Scientist: The surface this antibody Fv covers is a mostly helical face of a DUF86 domain-containing protein, where tyrosines lie among charged side chains.

The target is: MTNSLLFLEDMLFRTLSKEIEERHREVLALYSHDLEITNIANSIKRLCDHIFEIYKGIPDPSRKLDENLYSTLYYLLKDMSITLYDLTIAEGEQLYYVISSAYQKLNGAANLLERLML

The starting Fv is: VH: EVQLVESGGGLVKPGGSLRLSCAASGFKIKFFNMHWVRQTPEKRLEWVATITGKGGSTYFPDSVKGRFTISRDNAKNSLYLQMNSLRAEDTAVYYCARGQPYTYPDYPGPMEVWGQGTTVTVSS VL: DIVMTQTPLSLSVTPGQPASISCKSSQRVLDPEFLDELNWYLQKPGQSPQLLIYYAFLQFSGVPDRFSGSGSGTDFTLKISRVEAEDVGVYYCMQSLQYPLTFGGGTKVEIK

In silico complex, binder last:
């Protein structure tokens, strides 16, 4: 029975969901007047919400699930969460590098997710 | 557009000193962890030094600790490796590498951009 | 120090065929955020290394879809679904969890 592993995975995803929600809200609060930054943050949030819906739609623990799928979904979400965090703490010129990295990571994550789910 | 160019390699006798430079363009080094990595004649990769973007903390493996110093000049957008008391086993191609932005906490992280390398030969 | 062990030392592949490279760490490379700090690099002939995969699974920007990473904890794999001529070179894994940063010994991939 894999109940303990499934509880850990659920706790990690639930914690990550709260982390992403908080960081997304913080980016919007810091940059409410910056359309480029708010668009990036919202695109990240939409991708993360889609990943959470995929996770929630996975059948009960008795079904054998691909470990790579779970790990990849978690790593994608965490990479997006780190990207949001970088947007909240970047200063001055550093923000330009963080924005560029965010675009690259967002595009990479979307492409990888499409390949995994199709 | 992002580029790292190393220079300062050459032939040096054991016990000698050499200073490597790495000129960065397309980004500002002060916002990134920066590394030196060397490749031995046997093609093994060995990490040599790190200077963090935040705080400027430096890290070295035991093999070079006390002999090598890493520094940067943000105004010139350049990274340096001062190598003293050189030994034959320090013979390698030395690469400058850009790590993650310093806003990513506490872990060294992957090395995302590498220079072309500069060759150091320590020989009698 | 975390020792990174790669197998095989070399691999000769017919174009269009898959390839698989193993990297084993002497201890777990999992950080407190549950990310495997395991990275894959390719050094093509005459070039410097380039990042392919980070966090064991994620493709770096511009890396072709045929490269994928898998594994966890101490056992990691890089897969190339269809090897192409431009994929020849030496592949290295590296742990980026803690200092000293350590690389695997490399795996040379050739076309036969």
């Amino acid at each position: 029975m894999t109940n303990s592993l499934l509880f850990l995975e659920d706790m990690l995803f639930r914690t990550l969901s709260k982390e992403i929600e908080e960081r997304h809200r913080e980016v919007l609060a810091l940059y409410s007047h910056d359309l480029e930054i708010t668009n990036i943050a919202n695109s990240i949030k939409r991708l993360c919400d889609h990943i959470f819906e995929i996770y929630k739609g996975i059948p009960d623990p008795s079904r054998k699930l691909d470990e790579n799928l779970y790990s990849t979904l978690y790593y994608l979400l965490k990479d997006m969460s780190i990207t949001l965090y970088d947007l909240t703490i970047a200063e001055g010129e550093q923000l330009y590098y963080v924005i560029s990295s965010a675009y690259q990571k967002l595009n990479g994550a979307a492409n990888l997710l499409e390949r995994l789910m199709l | 557009e992002v580029q790292l160019v190393e220079s300062g390699g050459g032939l040096v006798k054991p016990g000698g000193s050499l200073r490597l430079s790495c000129a960065a363009s397309g980004f500002k080094i002060k916002f990134f962890n920066m590394h030196w990595v060397r490749q031995t004649p046997e093609k093994r990769l060995e990490w040599v030094a790190t200077i963090t973007g935040k705080g400027g903390s430096t890290y070295f493996p035991d093999s070079v600790k006390g002999r090598f110093t890493i520094s940067r000049d943000n105004a010139k957008n350049s990274l340096y490796l001062q190598m003293n008391s050189l030994r034959a086993e320090d013979t390698a191609v030395y690469y400058c590498a850009r790590g993650q932005p310093y806003t990513y906490p506490d872990y060294p992280g992957p090395m995302e951009v590498w220079g072309q390398g500069t060759t150091v030969t320590v020989s009698s | 120090d975390i020792v990174m062990t790669q197998t095989p030392l070399s691999l000769s592949v017919t174009p269009g065929q898959p390839a698989s490279i193993s990297c084993k760490s002497s201890q777990r490379v999992l950080d407190p955020e549950f990310l495997d700090e395991l990275n894959w690099y390719l050094q093509k002939p005459g070039q410097s290394p380039q990042l392919l995969i980070y966090y064991a699974f994620l493709q770096f920007s511009g890396v072709p879809d045929r490269f994928s990473g898998s594994g966890s904890g101490t056992d990691f794999t890089l897969k190339i679904s269809r090897v192409e001529a431009e994929d020849v070179g030496v592949y290295y894994c590296m742990q980026s969890l803690q200092y000293p940063l350590t690389f695997g010994g490399g795996t040379k991939v050739e076309i036969k």

Colleague: The heavy chain sits around target Q94 and Y97, the light chain around Y75, K78 and D79. Residues marked heavy or light are the antibody's, the rest are the target's, and numbering is sequential along each chain. All structures and binding effects here are computed, not measured.

Scientist: How would you describe the impact of the first round, heavy Y102D?

Colleague: Positive, most likely, so it becomes the baseline. The CDR-H3 tyrosine rests against Q94, whereas the aspartate variant makes a backbone hydrogen bond to it. A smaller residue may let the loop settle closer.

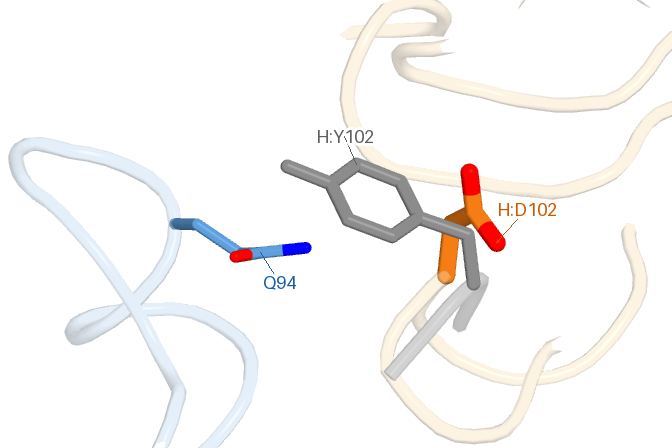
Heavy Y102D beside Q94, with the old side chain gray, the new one orange and target residues blue. Each close-up shows one of several predicted models, with close polar atoms joined by dashes; a bond that most other predictions lack is treated as absent in the text.

Scientist: Does light Y54R make the association less stable?

Colleague: Yes, far less in the prediction. This framework tyrosine touches D79 and hydrogen-bonds to it. Arginine could pair with an acid in principle, yet no reliable pose emerges.

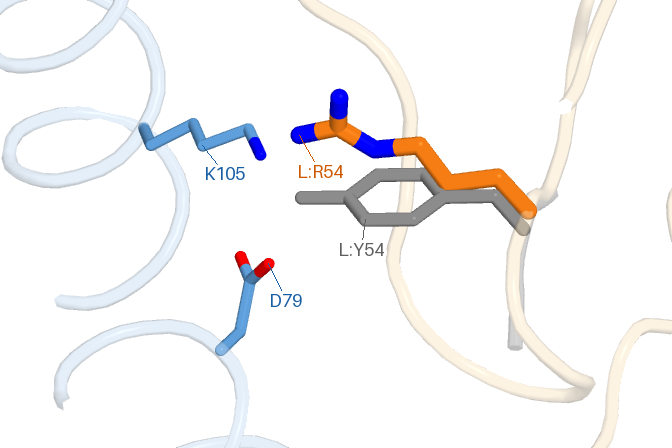
Light Y54R overlaid on the baseline pose, near target D79 and K105.

Scientist: If the baseline acquires light E33D, which way does binding move?

Colleague: Probably nowhere, so the baseline stands. The shorter CDR-L1 acid still touches K78 but loses its salt bridge there and a backbone hydrogen bond to Y74. Escaping the like charge of E19 may compensate.

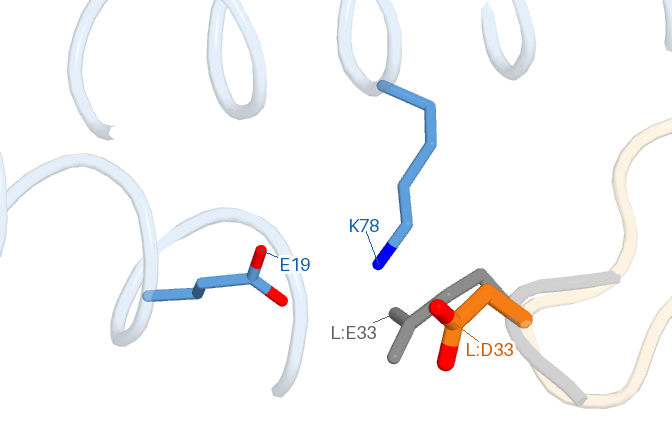
Light E33D with target E19 and K78.

Scientist: What do you expect from heavy F31Y together with light L58D?

Colleague: Probably much weaker binding, with no dependable pose. Heavy F31 in CDR-H1 lies against E93, Q94 and Y97, and light L58 in CDR-L2 against Y75, L76 and D79. An acid beside D79 could be repelled, but either change might be responsible.

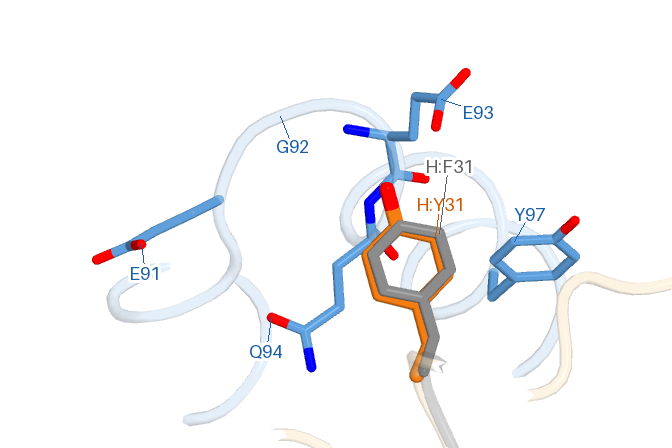
Heavy F31Y overlaid on the baseline pose, near target E93, Q94 and Y97.

Scientist: Does light F57A strengthen or weaken the complex?

Colleague: Neither, as modelled, and it isn't kept. Alanine gives up S71 but still reaches Y75, so this CDR-L2 ring seems dispensable.

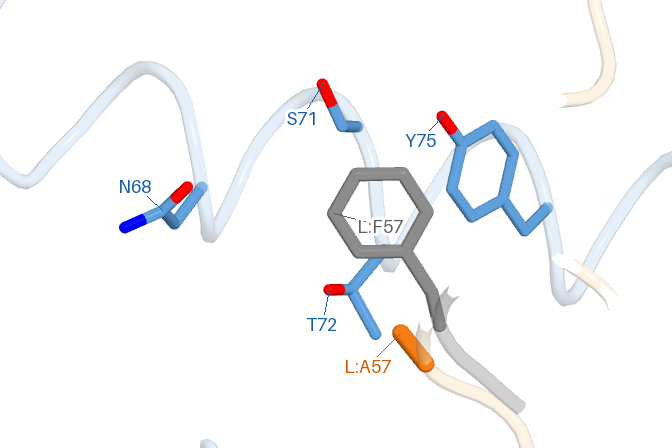
Light F57A with target S71 and Y75.

Scientist: What is the impact of light Y54F?

Colleague: Strongly negative, most likely, and the pose becomes uncertain. Phenylalanine lacks only the hydroxyl, which points to the hydrogen bond with D79. Given the arginine result, the site seems to need a donor held exactly where tyrosine holds it.

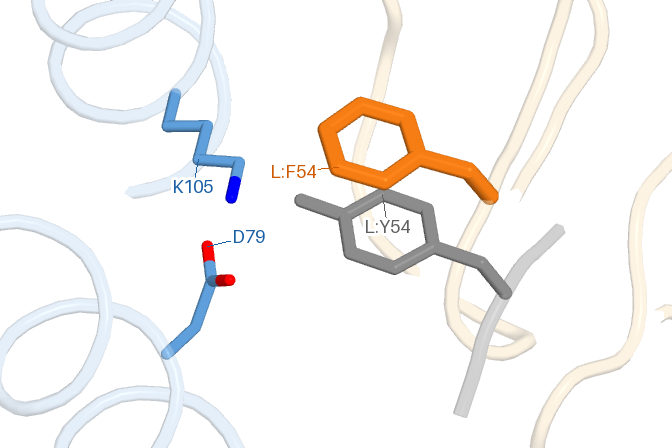
Light Y54F with target D79 and K105.

Scientist: Do heavy T103R and light Y54D together destabilize the association?

Colleague: Yes, the predicted loss is large, with no trustworthy pose. Heavy T103 in CDR-H3 hydrogen-bonds to D86 and fits against I89 and Q94. Arginine may crowd that spot, while light D54 would face another acid, D79. This round can't separate the two.

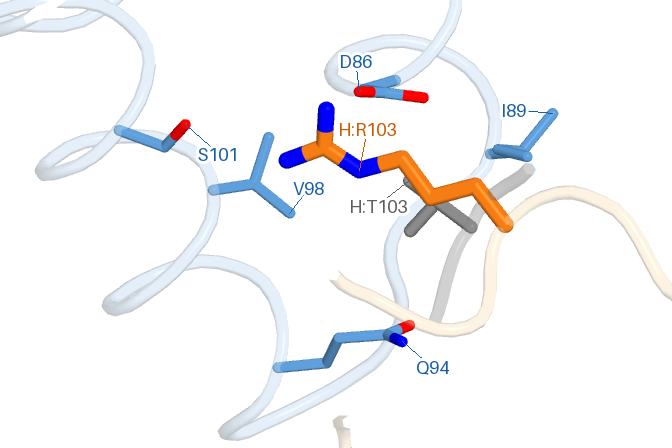
Heavy T103R overlaid on the baseline pose, near target D86, I89 and Q94.

Scientist: Where would binding go with light L58H?

Colleague: Sharply downward, most likely. The variant can't be placed reliably, but a polar, flat histidine plausibly fits poorly where leucine nestles against Y75 and L76.

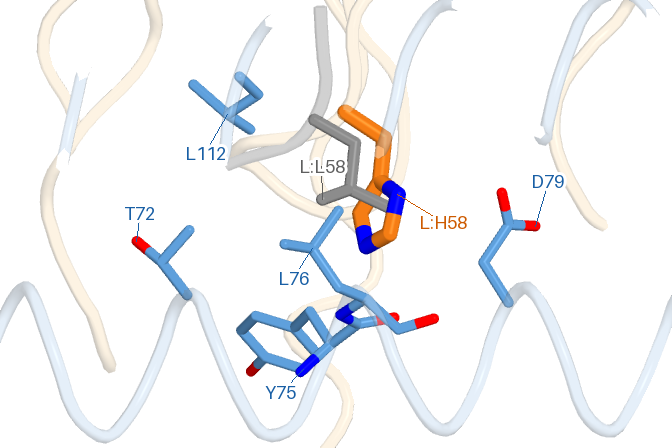
Light L58H with target Y75, L76 and D79.

Scientist: What should heavy F27I do to binding strength, if anything?

Colleague: Probably weaken it greatly. This CDR-H1 phenylalanine joins heavy F31 and F32 around Y97. Isoleucine yields no convincing pose, suggesting that hydrophobicity can't replace the ring's shape and reach.

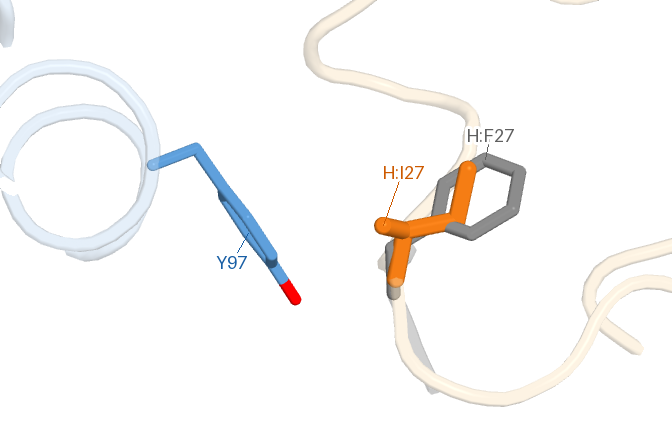
Heavy F27I overlaid on the baseline pose, near target Y97.

Scientist: Does heavy F31P strengthen or weaken the complex?

Colleague: It is predicted to weaken it severely, leaving the pose unresolved. Proline removes the aromatic ring covering E93, Q94 and Y97, and may also distort the loop.

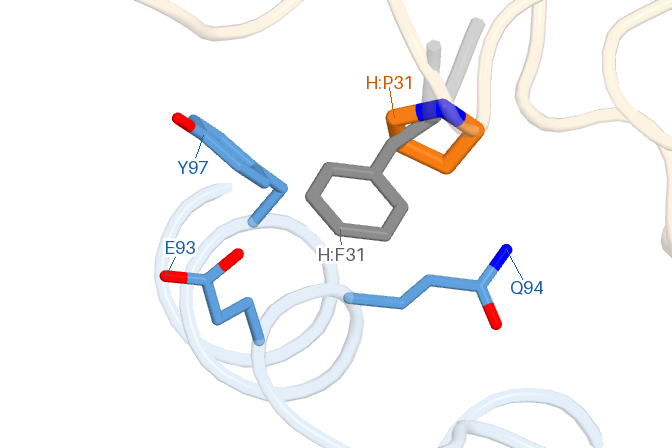
Heavy F31P overlaid on the baseline pose, near target E93, Q94 and Y97.

Scientist: How would you describe the effect of heavy T103Y?

Colleague: Very negative, most likely. There is no firm pose to inspect, but threonine's niche among D86, I89 and Q94 may be too tight for a ring, and tyrosine's hydroxyl could overshoot D86.

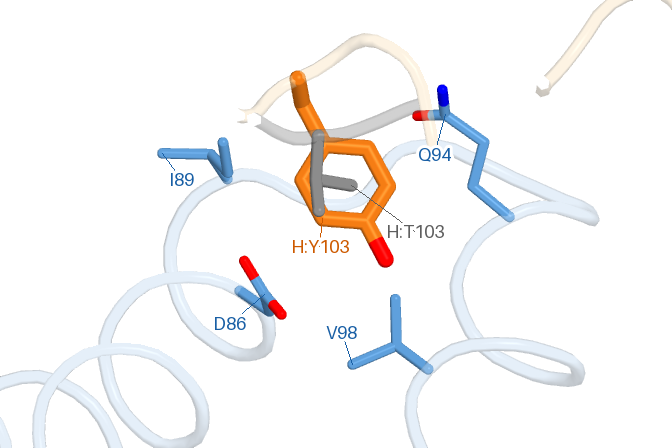
Heavy T103Y with target D86, I89 and Q94.

Scientist: Does light D36W make the association less stable?

Colleague: Yes, much less, by computation. This CDR-L1 aspartate hydrogen-bonds to Y75. Tryptophan replaces a small acceptor with a bulky ring, which may be why no clear pose appears.

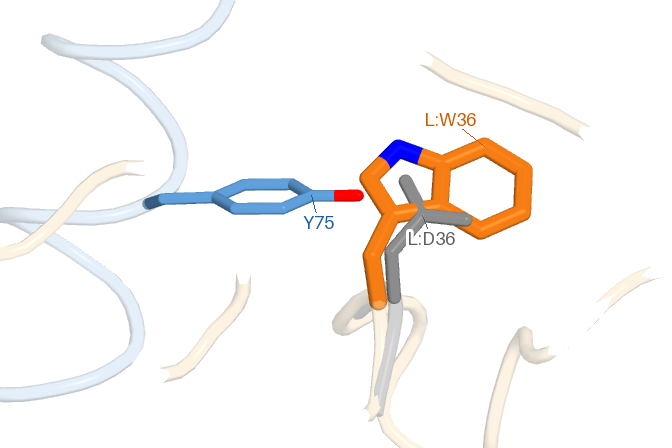
Light D36W with target Y75.

Scientist: Suppose the baseline, still carrying only heavy Y102D, acquires light E33D and light F57L. Which way does binding move?

Colleague: Upward, most likely, and both are carried forward. Leucine preserves the contacts with S71 and Y75. This time the aspartate retains the K78 salt bridge and Y74 backbone bond while avoiding E19. Since light E33D alone is neutral, the leucine seems to matter, by itself or in partnership.

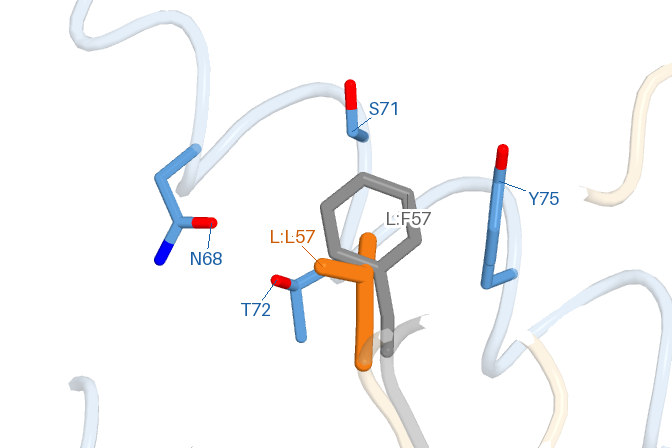
Light F57L with target S71 and Y75.

Scientist: What do you expect of light L35R with light F60S?

Colleague: Probably far weaker binding. In CDR-L1, arginine keeps leucine's contacts with Y75 and K78 and adds a salt bridge to D79. In CDR-L2, serine loses a glancing touch on Q104. Elsewhere light L57 gains T72, but heavy D102 loses its Q94 bond, and packing disappears between heavy T103 and D86 and between light Y54 and D79. Those losses may outweigh the new bridge, though neither change can be singled out.

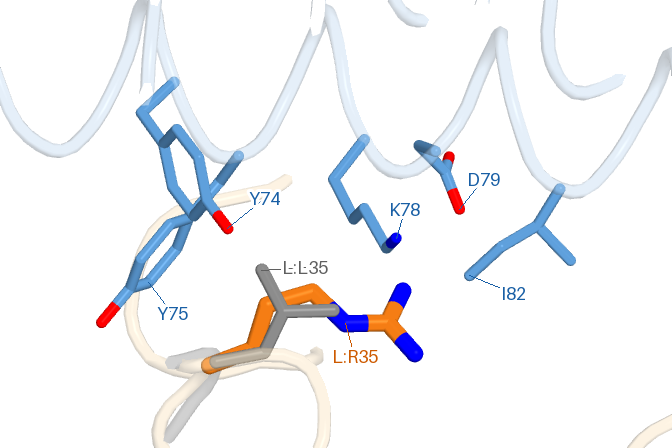
Light L35R with target Y75, K78 and D79.

Scientist: Does light L35I strengthen or weaken the complex?

Colleague: Weakens it, as modelled. Isoleucine keeps Y75 and K78 and adds Y74, but light F34 loses a backbone bond to Y75, and heavy T103 its packing against D86. Branching near the backbone may shift the loop.

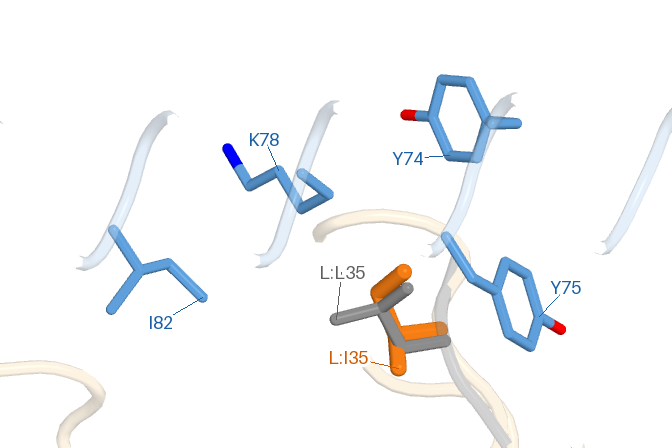
Light L35I with target Y74, Y75 and K78.

Scientist: And the impact of heavy F31N?

Colleague: Negative, most likely. Asparagine still meets Q94 and Y97 and adds a backbone bond to Q94, but loses E93. That bond apparently doesn't repay the loss of phenylalanine's broad surface.

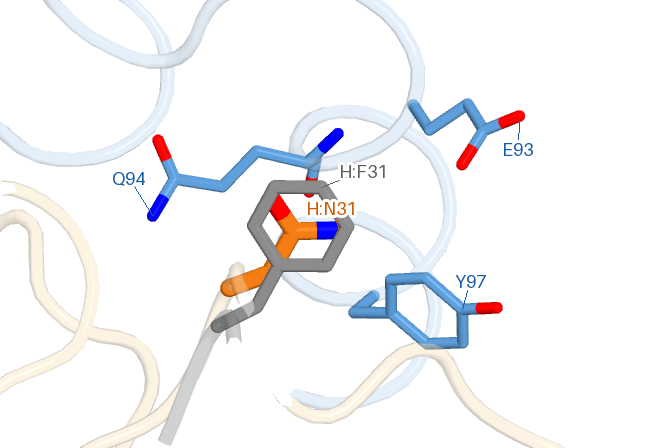
Heavy F31N with target E93, Q94 and Y97.

Scientist: Does heavy Y104R make the association less stable?

Colleague: No, it is predicted to be more stable, and the change joins the baseline. The CDR-H3 tyrosine lies against I82 and Y85; arginine keeps Y85 and trades I82 for a salt bridge with D86. Heavy P101 also gains Y97, while light F34 loses its Y74 contact and Y75 backbone bond. The charge pairing plausibly drives the gain.

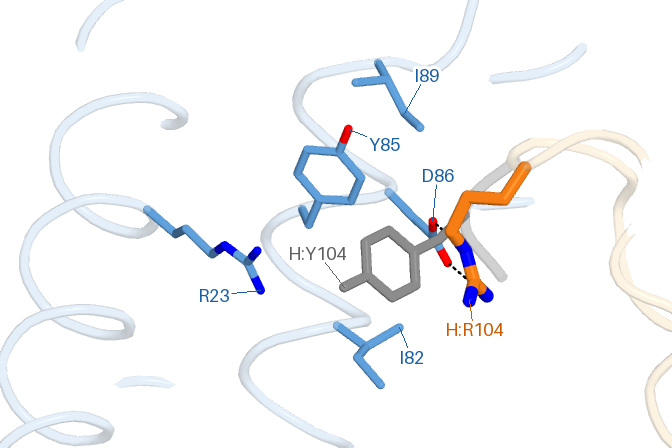
Heavy Y104R with target I82, Y85 and D86.

Scientist: Which design comes out best overall?

Colleague: The one with heavy Y102D and Y104R plus light E33D and F57L. Its predicted binding is far better than the start's, and its interface is modelled with confidence.

Its sequence is: VH: EVQLVESGGGLVKPGGSLRLSCAASGFKIKFFNMHWVRQTPEKRLEWVATITGKGGSTYFPDSVKGRFTISRDNAKNSLYLQMNSLRAEDTAVYYCARGQPDTRPDYPGPMEVWGQGTTVTVSS VL: DIVMTQTPLSLSVTPGQPASISCKSSQRVLDPDFLDELNWYLQKPGQSPQLLIYYALLQFSGVPDRFSGSGSGTDFTLKISRVEAEDVGVYYCMQSLQYPLTFGGGTKVEIK

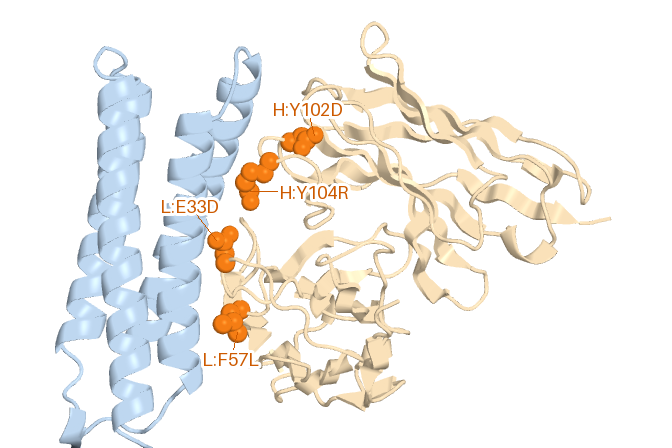
The whole final complex, with the target pale blue, the binder pale orange and side chains that differ from the start as orange spheres.

Scientist: So what does this target want from a binder?

Colleague: On the heavy chain, the predictions favor phenylalanines at 27 and 31 around Y97, aspartate at 102 beside Q94, and both a compact threonine at 103 and an arginine at 104 engaging D86.

On the light chain, they favor tyrosine at 54 bonding to D79, aspartate at 36 bonding to Y75, and leucines at 35 and 58 against that same ring. Light 33 and 57 are more tolerant, with aspartate and leucine together faring best.

They argue against bulky rings at heavy 103 or light 36, polar residues at light 58, and removing either those heavy-chain phenylalanine rings or the light Y54 hydroxyl. An added contact offers no assurance of better predicted binding when established ones are lost.